An antibody Fv against a zinc ribbon protein from Burkholderiales

The binder covered two adjoining surfaces of its target, a zinc ribbon domain-containing protein from Burkholderiales. One was a set of β-strands displaying charged and polar side chains, and the other was a helical region with aromatic and aliphatic ones. All structures and outcomes here are in silico predictions from a model of the interface, not measurements.

Target sequence: MKIKSITNQHRRDFTAVYECQHCGHEQKGDGYDDAYFHEKVIPAMKCASCGKDGNEVTSVPSVPAHAVL

Starting Fv: VH: QVQLVQSGAEVKKPGASVKVSCKASGYTFTNYRINWMRQAPGQGLEWMGWILVYNGYPKYADKFQGRVTFTLDTSISTAYMELSRLRSDDTAVYYCARSDNFGTYGFDYWGQGTLVTVSS VL: DVVMTQSPLSLPVTLGQPASISCRSSQSLVLSDGDTYLHWYLQKPGQSPQLLIYKVSNRASGVPDRFSGSGSGTDFTLKISRVEAEDVGVYYCMQNRLGRATFGQGTKLEIK

Co-folded model of the target and the binder:
């Protein structure tokens, strides 16, 4: 999920509309305005509609250039 | 089918710590929050905070910040609440309760409660 | 902090008669998303609390339709159209806007 809009805020506490990056599903929810919440918590939120989270990580293995040619 | 089962009653001395467990069953544990509340004898309910199970992120009520720690063991679907530097006014029944991950609904299932008695 | 104030704190009622419990918040519970995060719980004698009403007026699963909730902004009401013996206990309102919950003091409903 990602933040679509902040609906209310008091100090670091907020509510938002979250949006799924994969299917566009919108979900109301609370949050906290610090780096950890924005960088770790929100990207790992699973969409209730499609089940996917916001982490788009592609692991590419390193292959030594001289290993086998 | 959803069930939260808490650990048994505890008697502690002032200055000690207590750790209460809350074992979940009948649902996907990582899809919900666990909230912690307490209720002193003859008194009302007091919210202590919650923990997001999928990544272990806690939020503590300001009153308990610095004295309470929420932890998890997801391999056994269990949440823990540890309260340190106990005082006699920490004597209460402690409850865990489930809520949605977005904080938009109430607390739909509660544990049976754990009496913690702090006697000087 | 949002303070929740219930009245009355003690409510003796005759079986079969209506009951009404008021809950007032120190701040509006309406968010820009249009939802109002006010919930009601019943704690029967010797039991854990149970959810009755969520978001002002929605009955939780298994809750009889004699329970209803209403209100807006800062003023909320739980009504029981006809009190039954099983309704005895302490009723709590709770708000959880912005991810922080606070409860009212409780209203003890008793049969007189």
């Amino acid at each position: 999920m990602k933040i679509k809009s902040i609906t209310n805020q008091h100090r670091r506490d907020f509510t938002a509309v979250y949006e799924c990056q994969h299917c566009g599903h919108e979900q109301k929810g609370d949050g906290y305005d610090d780096a950890y919440f924005h960088e770790k918590v929100i990207p790992a939120m699973k969409c209730a509609s499609c089940g996917k989270d916001g982490n788009e990580v592609t692991s590419v293995p390193s292959v030594p250039a001289h290993a086998v040619l | 089918q959803v069930q939260l089962v808490q650990s048994g009653a505890e008697v502690k001395k002032p200055g000690a710590s207590v750790k209460v467990s809350c074992k979940a069953s009948g649902y996907t544990f990582t899809n919900y929050r666990i909230n912690w509340m307490r209720q002193a004898p003859g008194q009302g309910l007091e919210w202590m905070g919650w923990i997001l199970v999928y990544n272990g992120y806690p939020k503590y009520a300001d009153k308990f910040q610095g004295r309470v720690t929420f932890t998890l063991d997801t391999s056994i679907s269990t949440a823990y609440m540890e309260l340190s530097r106990l005082r006699s006014d920490d004597t209460a029944v402690y409850y865990c309760a489930r809520s949605d991950n977005f904080g938009t609904y109430g607390f739909d299932y509660w544990g049976q409660g754990t009496l913690v008695t702090v006697s000087s | 902090d949002v303070v929740m104030t219930q009245s009355p704190l003690s409510l003796p009622v005759t079986l079969g008669q209506p009951a009404s419990i008021s809950c007032r918040s120190s701040q509006s519970l309406v968010l820009s998303d249009g939802d109002t995060y006010l919930h009601w719980y019943l704690q029967k004698p010797g039991q854990s609390p149970q959810l009755l009403i969520y978001k002002v007026s929605n009955r939780a699963s298994g809750v009889p339709d004699r329970f209803s909730g209403s209100g807006s902004g800062t003023d909320f009401t739980l009504k029981i159209s006809r009190v039954e013996a099983e309704d005895v206990g302490v009723y709590y309102c709770m708000q959880n806007r912005l991810g922080r919950a606070t409860f009212g003091q409780g209203t003890k409903l008793e049969i007189k």

Numbering is sequential along each chain and follows no antibody scheme. At the start, CDR-H2 lay against the helical region, while CDR-H3, CDR-L1 and CDR-L3 covered the strands. Salt bridges joined VH R33 to target D30, VH K59 and VL R100 to target D13, and VL D35 to target K28. Each design was made from the best one so far, the incumbent, and compared with it.

Design 1 combined VH R33→I, VH Y54→W and VL Y37→T, and it was strongly disfavored by the calculation. In CDR-H1, isoleucine could not replace the arginine's salt bridge to target D30. In CDR-H2, VH Y54 had hydrogen-bonded to the backbone of target V41 and rested against target A44 and M45, while VL Y37 in CDR-L1 had only grazed target K28. No reliable complex emerged, and the three effects could not be separated.

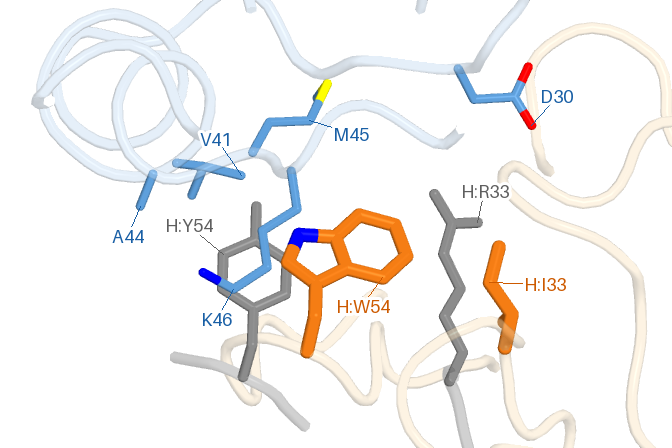
VH Y54→W and VH R33→I, with old side chains in gray, new ones in orange, and target D30, V41, A44 and M45 in blue. Throughout, dashed lines are the polar contacts of just the one model drawn; the description keeps to bonds found in a majority of the models.

With VH Y54→N and VH F107→A, design 2 outperformed the start in silico and became the incumbent. The smaller asparagine gave up the tyrosine's contacts and hydrogen-bonded to the backbone of target A44 instead. VH position 107, in CDR-H3, made no lasting target contact before or after. Elsewhere, VH Y57 gained a hydrogen bond to target D34, and VH F102 reached target M45. The loops may have settled differently, through either mutation or both.

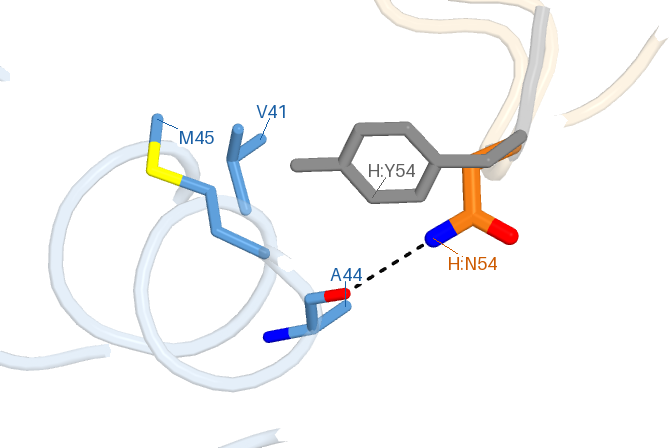
VH Y54→N beside target V41, A44 and M45.

Design 3 carried VH R33→L, VL D33→L and VL Y37→T, and the modelled interface deteriorated sharply. VL D33 in CDR-L1 had lain against target T7 and K28, its backbone hydrogen-bonding to the lysine. The two leucines removed charges facing target D30 and K28, and the threonine shortened a peripheral side chain. The Fv could not be placed reliably, plausibly because hydrocarbon suited this charged surface poorly.

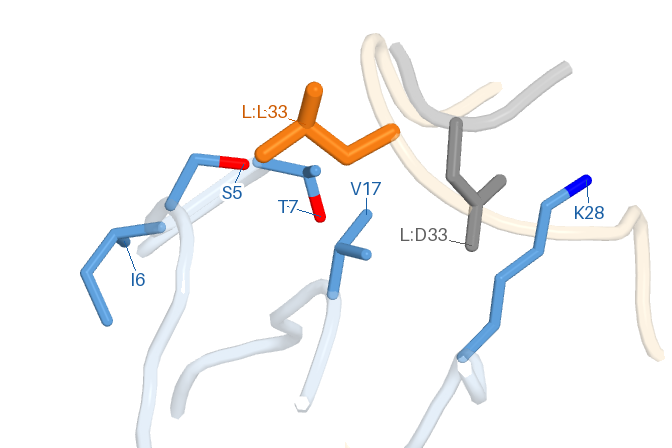
VL D33→L, overlaid on the earlier pose, near target T7, V17 and K28.

VH G103→R and VL D33→E, in design 4, were predicted to destabilize the complex greatly. VH G103 in CDR-H3 had just brushed target D30. An arginine near an aspartate looks attractive, but glycine permits tight spaces and backbone turns that other residues do not. The glutamate kept its charge but lengthened the side chain beside target T7 and K28. Without a dependable structure, either misfit remained conjecture.

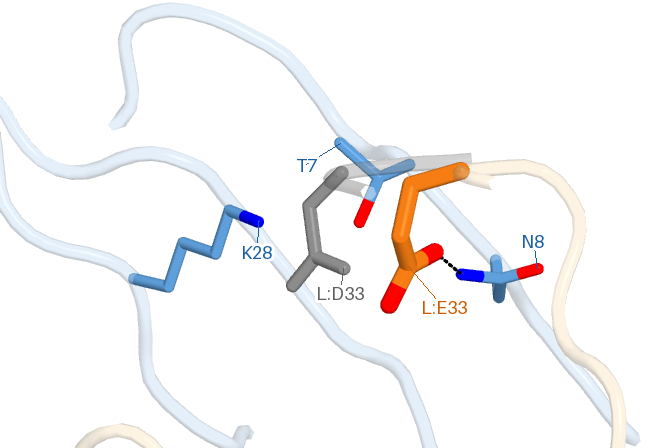
VL D33→E with target T7, N8 and K28.

Design 5 introduced VH R33→E, VH Y57→F and VH T104→R, and it underperformed badly in silico. No credible binding mode was found. The glutamate put a like charge where target D30 had met an opposite one, which probably caused repulsion. In CDR-H2, phenylalanine kept the ring that had covered target Y36, F37 and V41 but lacked a hydroxyl for target D34. VH T104 in CDR-H3 had only skimmed target Q27, K28 and G29.

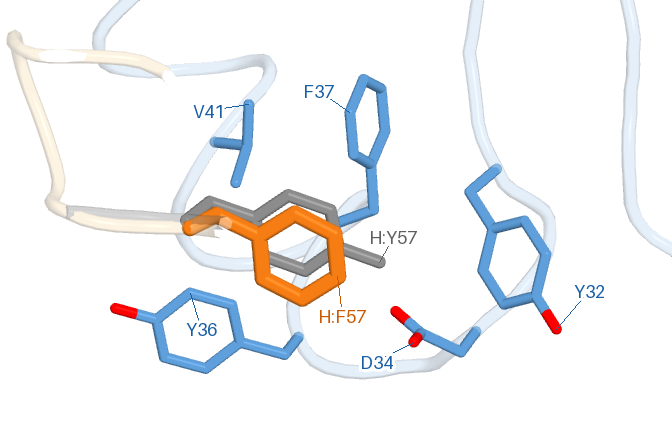
VH Y57→F, overlaid on the earlier pose, among target D34, Y36, F37 and V41.

Design 6 paired VH R33→N with VL S32→W and was heavily disfavored by the calculation. VL S32 in CDR-L1 had hydrogen-bonded to target N8 and the backbone of target T7, a close polar fit that a bulky indole was unlikely to reproduce. The asparagine offered target D30 no positive charge. Either change could explain why no convincing complex formed.

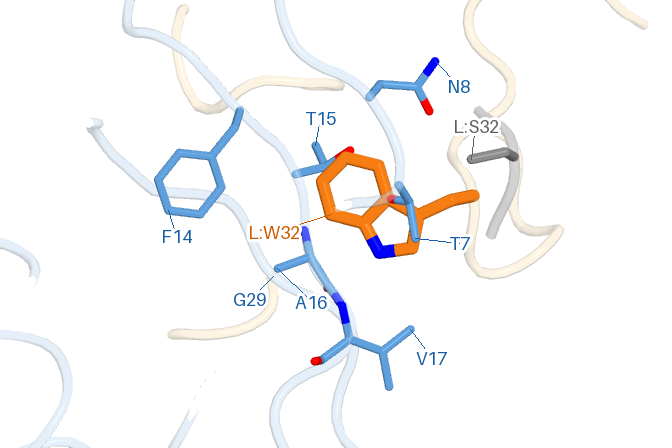
VL S32→W, overlaid on the earlier pose, near target T7, N8 and T15.

After VH D100→E and VH T104→G, both in CDR-H3, the modelled interface of design 7 deteriorated greatly. Neither acid made a lasting target contact, and the glycine lost only the threonine's faint ones. However, the hydrogen bonds from VH N54 to target A44 and from VH Y57 to target D34 disappeared. VH F102 also left target Y18 and picked up target T15, K28 and D30. Residues with little direct contact may therefore have helped to position the loop.

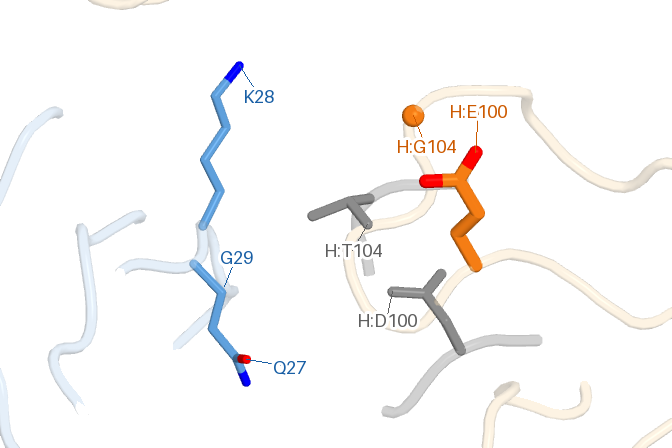
VH T104→G and VH D100→E with target Q27, K28 and G29.

Design 8, with VH L52→K, VH Y57→I and VL R97→S, fell far below the incumbent in silico. VH L52 in CDR-H2 had lightly met target F37 and V41, and VL R97 in CDR-L3 had grazed target N8. Adding a charge beside the hydrophobic patch while removing the ring that covered it was a likely liability, although there was no trustworthy structure to confirm this.

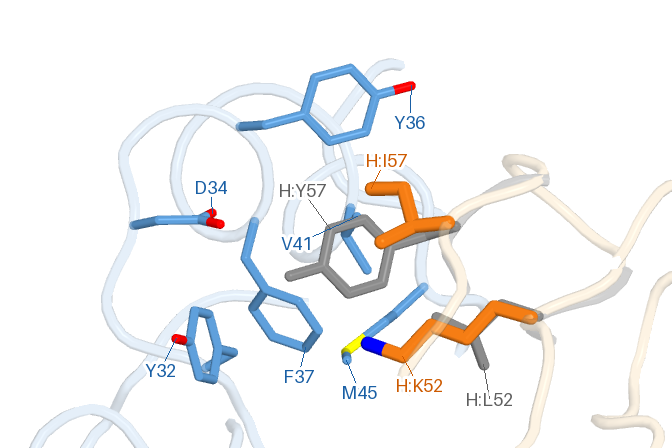
VH Y57→I and VH L52→K, overlaid on the earlier pose, facing target Y36, F37 and V41.

In design 9, VH R33→S was predicted to destabilize the complex severely. Serine is short and neutral, so it could not form the salt bridge to target D30, and the Fv no longer had a well-defined placement. This mutation isolated the arginine. Its loss may likewise have been enough to undo designs 1, 3, 5 and 6, which therefore said little about their other mutations.

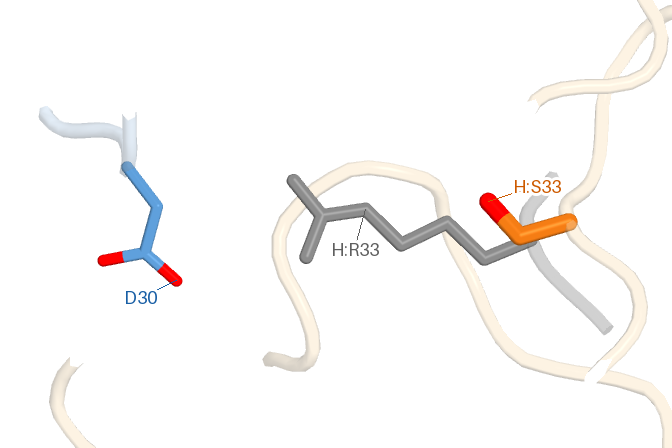
VH R33→S opposite target D30.

Design 10 brought together VH N55→L, VH K59→E and VH G103→R, and the calculation strongly disfavored it. In CDR-H2, VH N55 had loosely bordered the target helix, and VH K59 had paired with target D13. Reversing that charge probably introduced repulsion, but the arginine in CDR-H3, shared with design 4, was also suspect. The predicted arrangement was too uncertain to show new contacts.

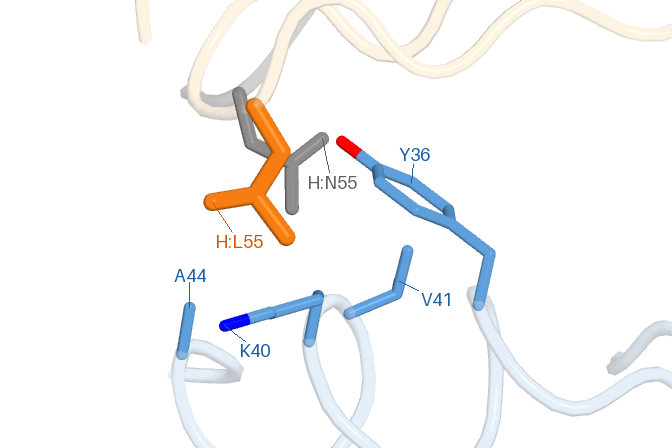
VH N55→L beside target Y36, K40, V41 and A44.

With VL Y37→T and VL R100→Q, design 11 underperformed by a wide margin in silico. In CDR-L3, the arginine's packing and salt bridge with target D13 dwindled to a glancing contact from glutamine, while the threonine no longer reached target K28. Contacts from VH Y57 to target D34 and VH F102 to target M45 also went, as did a hydrogen bond from VL S32 to target N8. The lost charge pair was the likelier cause, though neither mutation was tried alone.

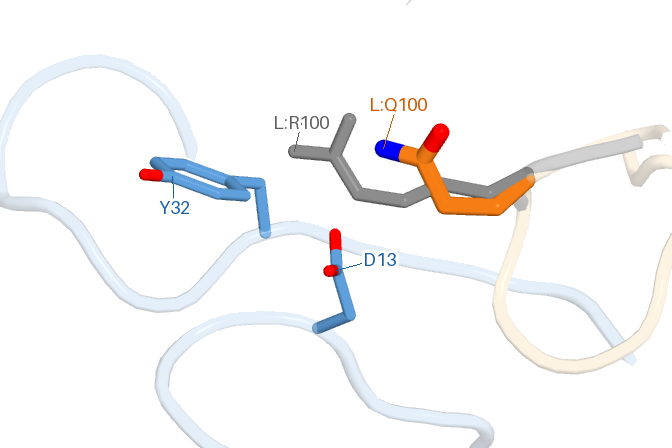
VL R100→Q with target D13 and Y32.

Design 12 carried VH N55→L and VL L98→F and came out about level in the calculation, so the incumbent stayed. The new leucine nestled against target K40, V41 and A44. In CDR-L3, phenylalanine kept the contacts with target N8, D13, F14 and T15 and added target Q9 and H10. VH Y57, however, lost its hydrogen bond to target D34. Broader contact thus brought no clear gain in predicted binding.

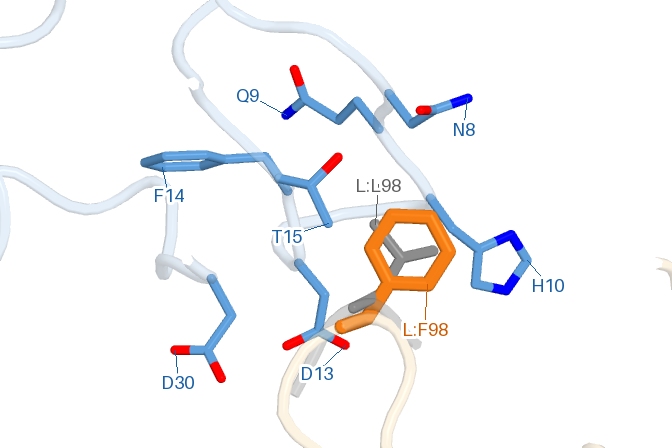
VL L98→F against target N8, Q9, H10, D13, F14 and T15.

VH N55→E, the sole mutation in design 13's successor, is best read after design 13 itself, which combined VH Y57→H, VH F102→E and VL D33→S and was predicted to destabilize the complex greatly. VH F102 in CDR-H3 had lain against target Y18, Q27, G29 and M45, with a main-chain hydrogen bond to target D30. Glutamate would place a charge in that ring's niche, probably at a cost. The other mutations shrank side chains facing the target helix and target K28, and no reliable complex was obtained.

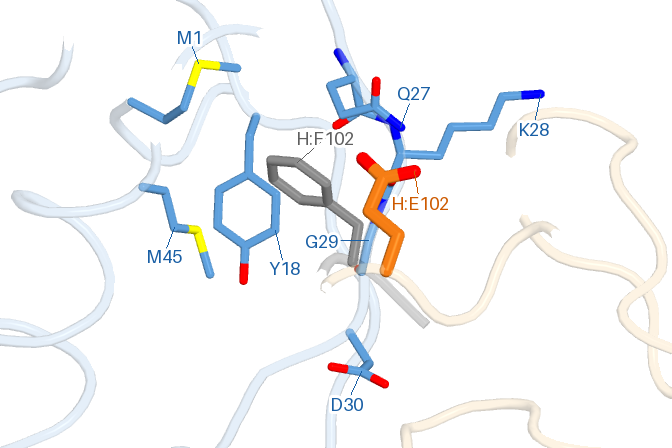
VH F102→E, overlaid on the earlier pose, among target Y18, Q27, G29, D30 and M45.

Design 14 made only VH N55→E, was favored by the calculation, and became the incumbent. Where asparagine had loosely bordered target Y36, K40, V41 and A44, the longer glutamate pressed against target V41, although VH F102 lost contact with target M45. Extra reach was a plausible reason for the gain. Attraction to target K40 might have helped, but no salt bridge appeared.

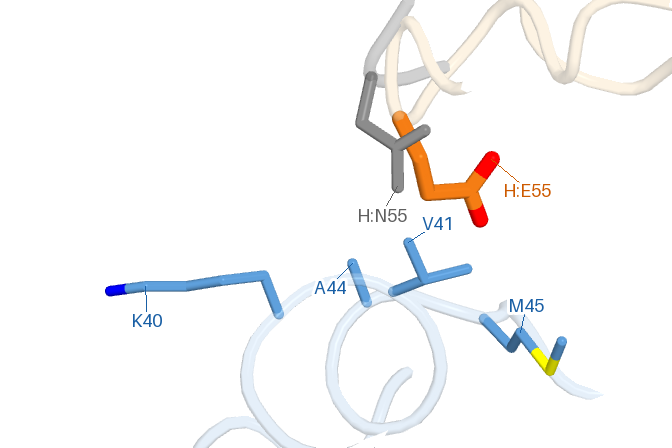
VH N55→E beside target K40, V41, A44 and M45.

In design 15, VH T30→Q, VH F102→N and VL L98→D made the modelled interface much worse. VH T30 in CDR-H1 had merely grazed target K46, whereas VH F102 and VL L98 had each covered a stretch of the strands. Replacing both hydrophobic side chains with small polar ones probably removed important packing, and the Fv found no clear position.

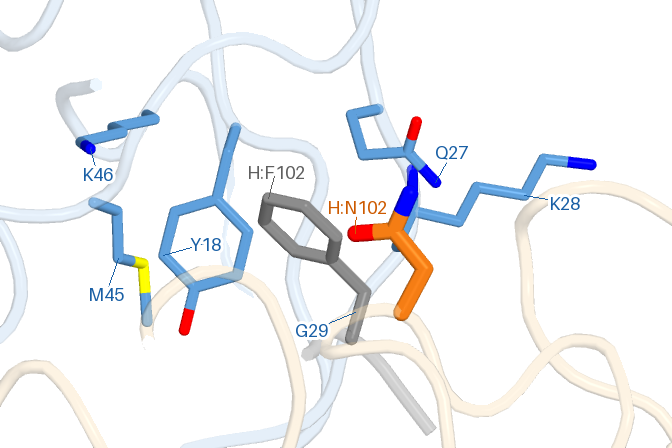
VH F102→N, overlaid on the earlier pose, near target Y18, Q27 and G29.

Design 16 combined VH W50→H, VH S99→G and VL L31→T, and the modelled interface improved, making it the incumbent. VH position 50 in CDR-H2 still only brushed target D30, and VH position 99 in CDR-H3 still had no lasting contact. In CDR-L1, threonine kept the leucine's packing with target T15 but not target N8, and VL S32 lost a hydrogen bond to that asparagine. Meanwhile VH E55 reached target M45, and VL L98 reached target Q9 and H10. Smaller side chains may have eased the fit, but the contacts singled out no one mutation.

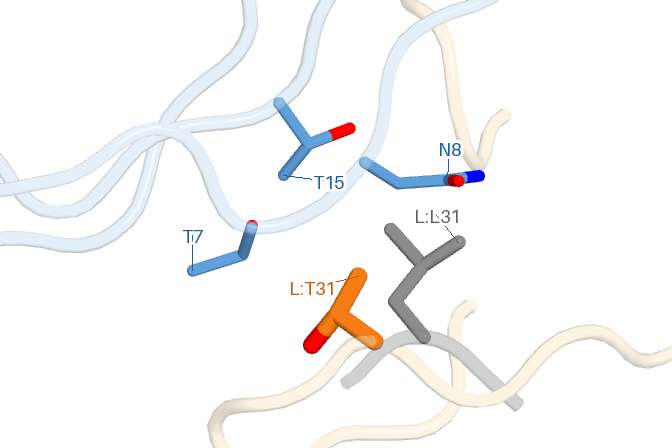
VL L31→T with target T7, N8 and T15.

Design 17, with VH N31→D, VH Y57→E and VL T31→G, underperformed severely in silico. VH N31 in CDR-H1 had lightly touched target K46, and VL T31 had rested on target T15. The glutamate exchanged a ring for a charge opposite target Y36, F37 and V41. This seemed the most damaging change, though no dependable structure resulted.

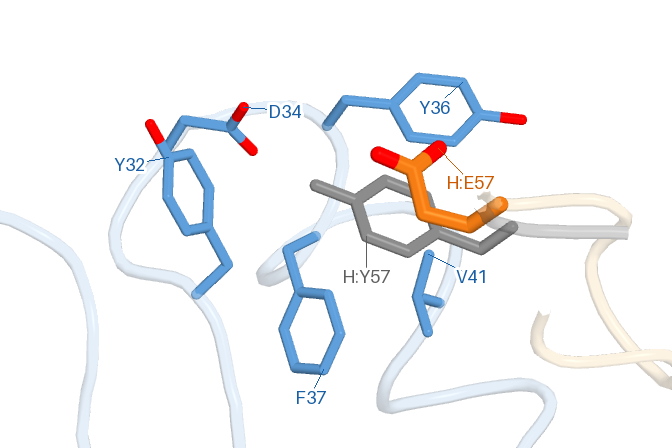
VH Y57→E, overlaid on the earlier pose, facing target Y36, F37 and V41.

The best design overall was design 16, which far outperformed the start in silico and had a confidently predicted interface. It carried VH W50→H, Y54→N, N55→E, S99→G and F107→A, together with VL L31→T.

Final Fv: VH: QVQLVQSGAEVKKPGASVKVSCKASGYTFTNYRINWMRQAPGQGLEWMGHILVNEGYPKYADKFQGRVTFTLDTSISTAYMELSRLRSDDTAVYYCARGDNFGTYGADYWGQGTLVTVSS VL: DVVMTQSPLSLPVTLGQPASISCRSSQSLVTSDGDTYLHWYLQKPGQSPQLLIYKVSNRASGVPDRFSGSGSGTDFTLKISRVEAEDVGVYYCMQNRLGRATFGQGTKLEIK

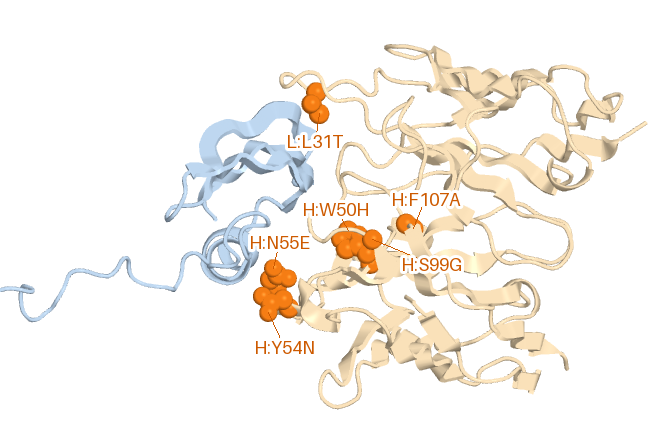
The final complex, with the target in pale blue, the binder in pale orange and side chains that differ from the start as orange spheres.

On this target's strands, the predictions favored complementary charges: VH R33 for target D30, VH K59 and VL R100 for target D13, and VL D35 for target K28. Only VH R33 was tested alone, and VL D35 was never varied. They also favored keeping aromatic rings at VH Y57 and VH F102, a hydrophobic residue at VL position 98, and small polar residues at VL positions 31 to 33. Along the helical region, the preferred design used VH N54 to bond to the target backbone and the longer VH E55 to pack against target V41, A44 and M45. The calculation disfavored designs that removed or reversed the paired charges, made the hydrophobic contacts polar, or added bulk at VH G103 or VL S32, although most of that evidence came from combined mutations.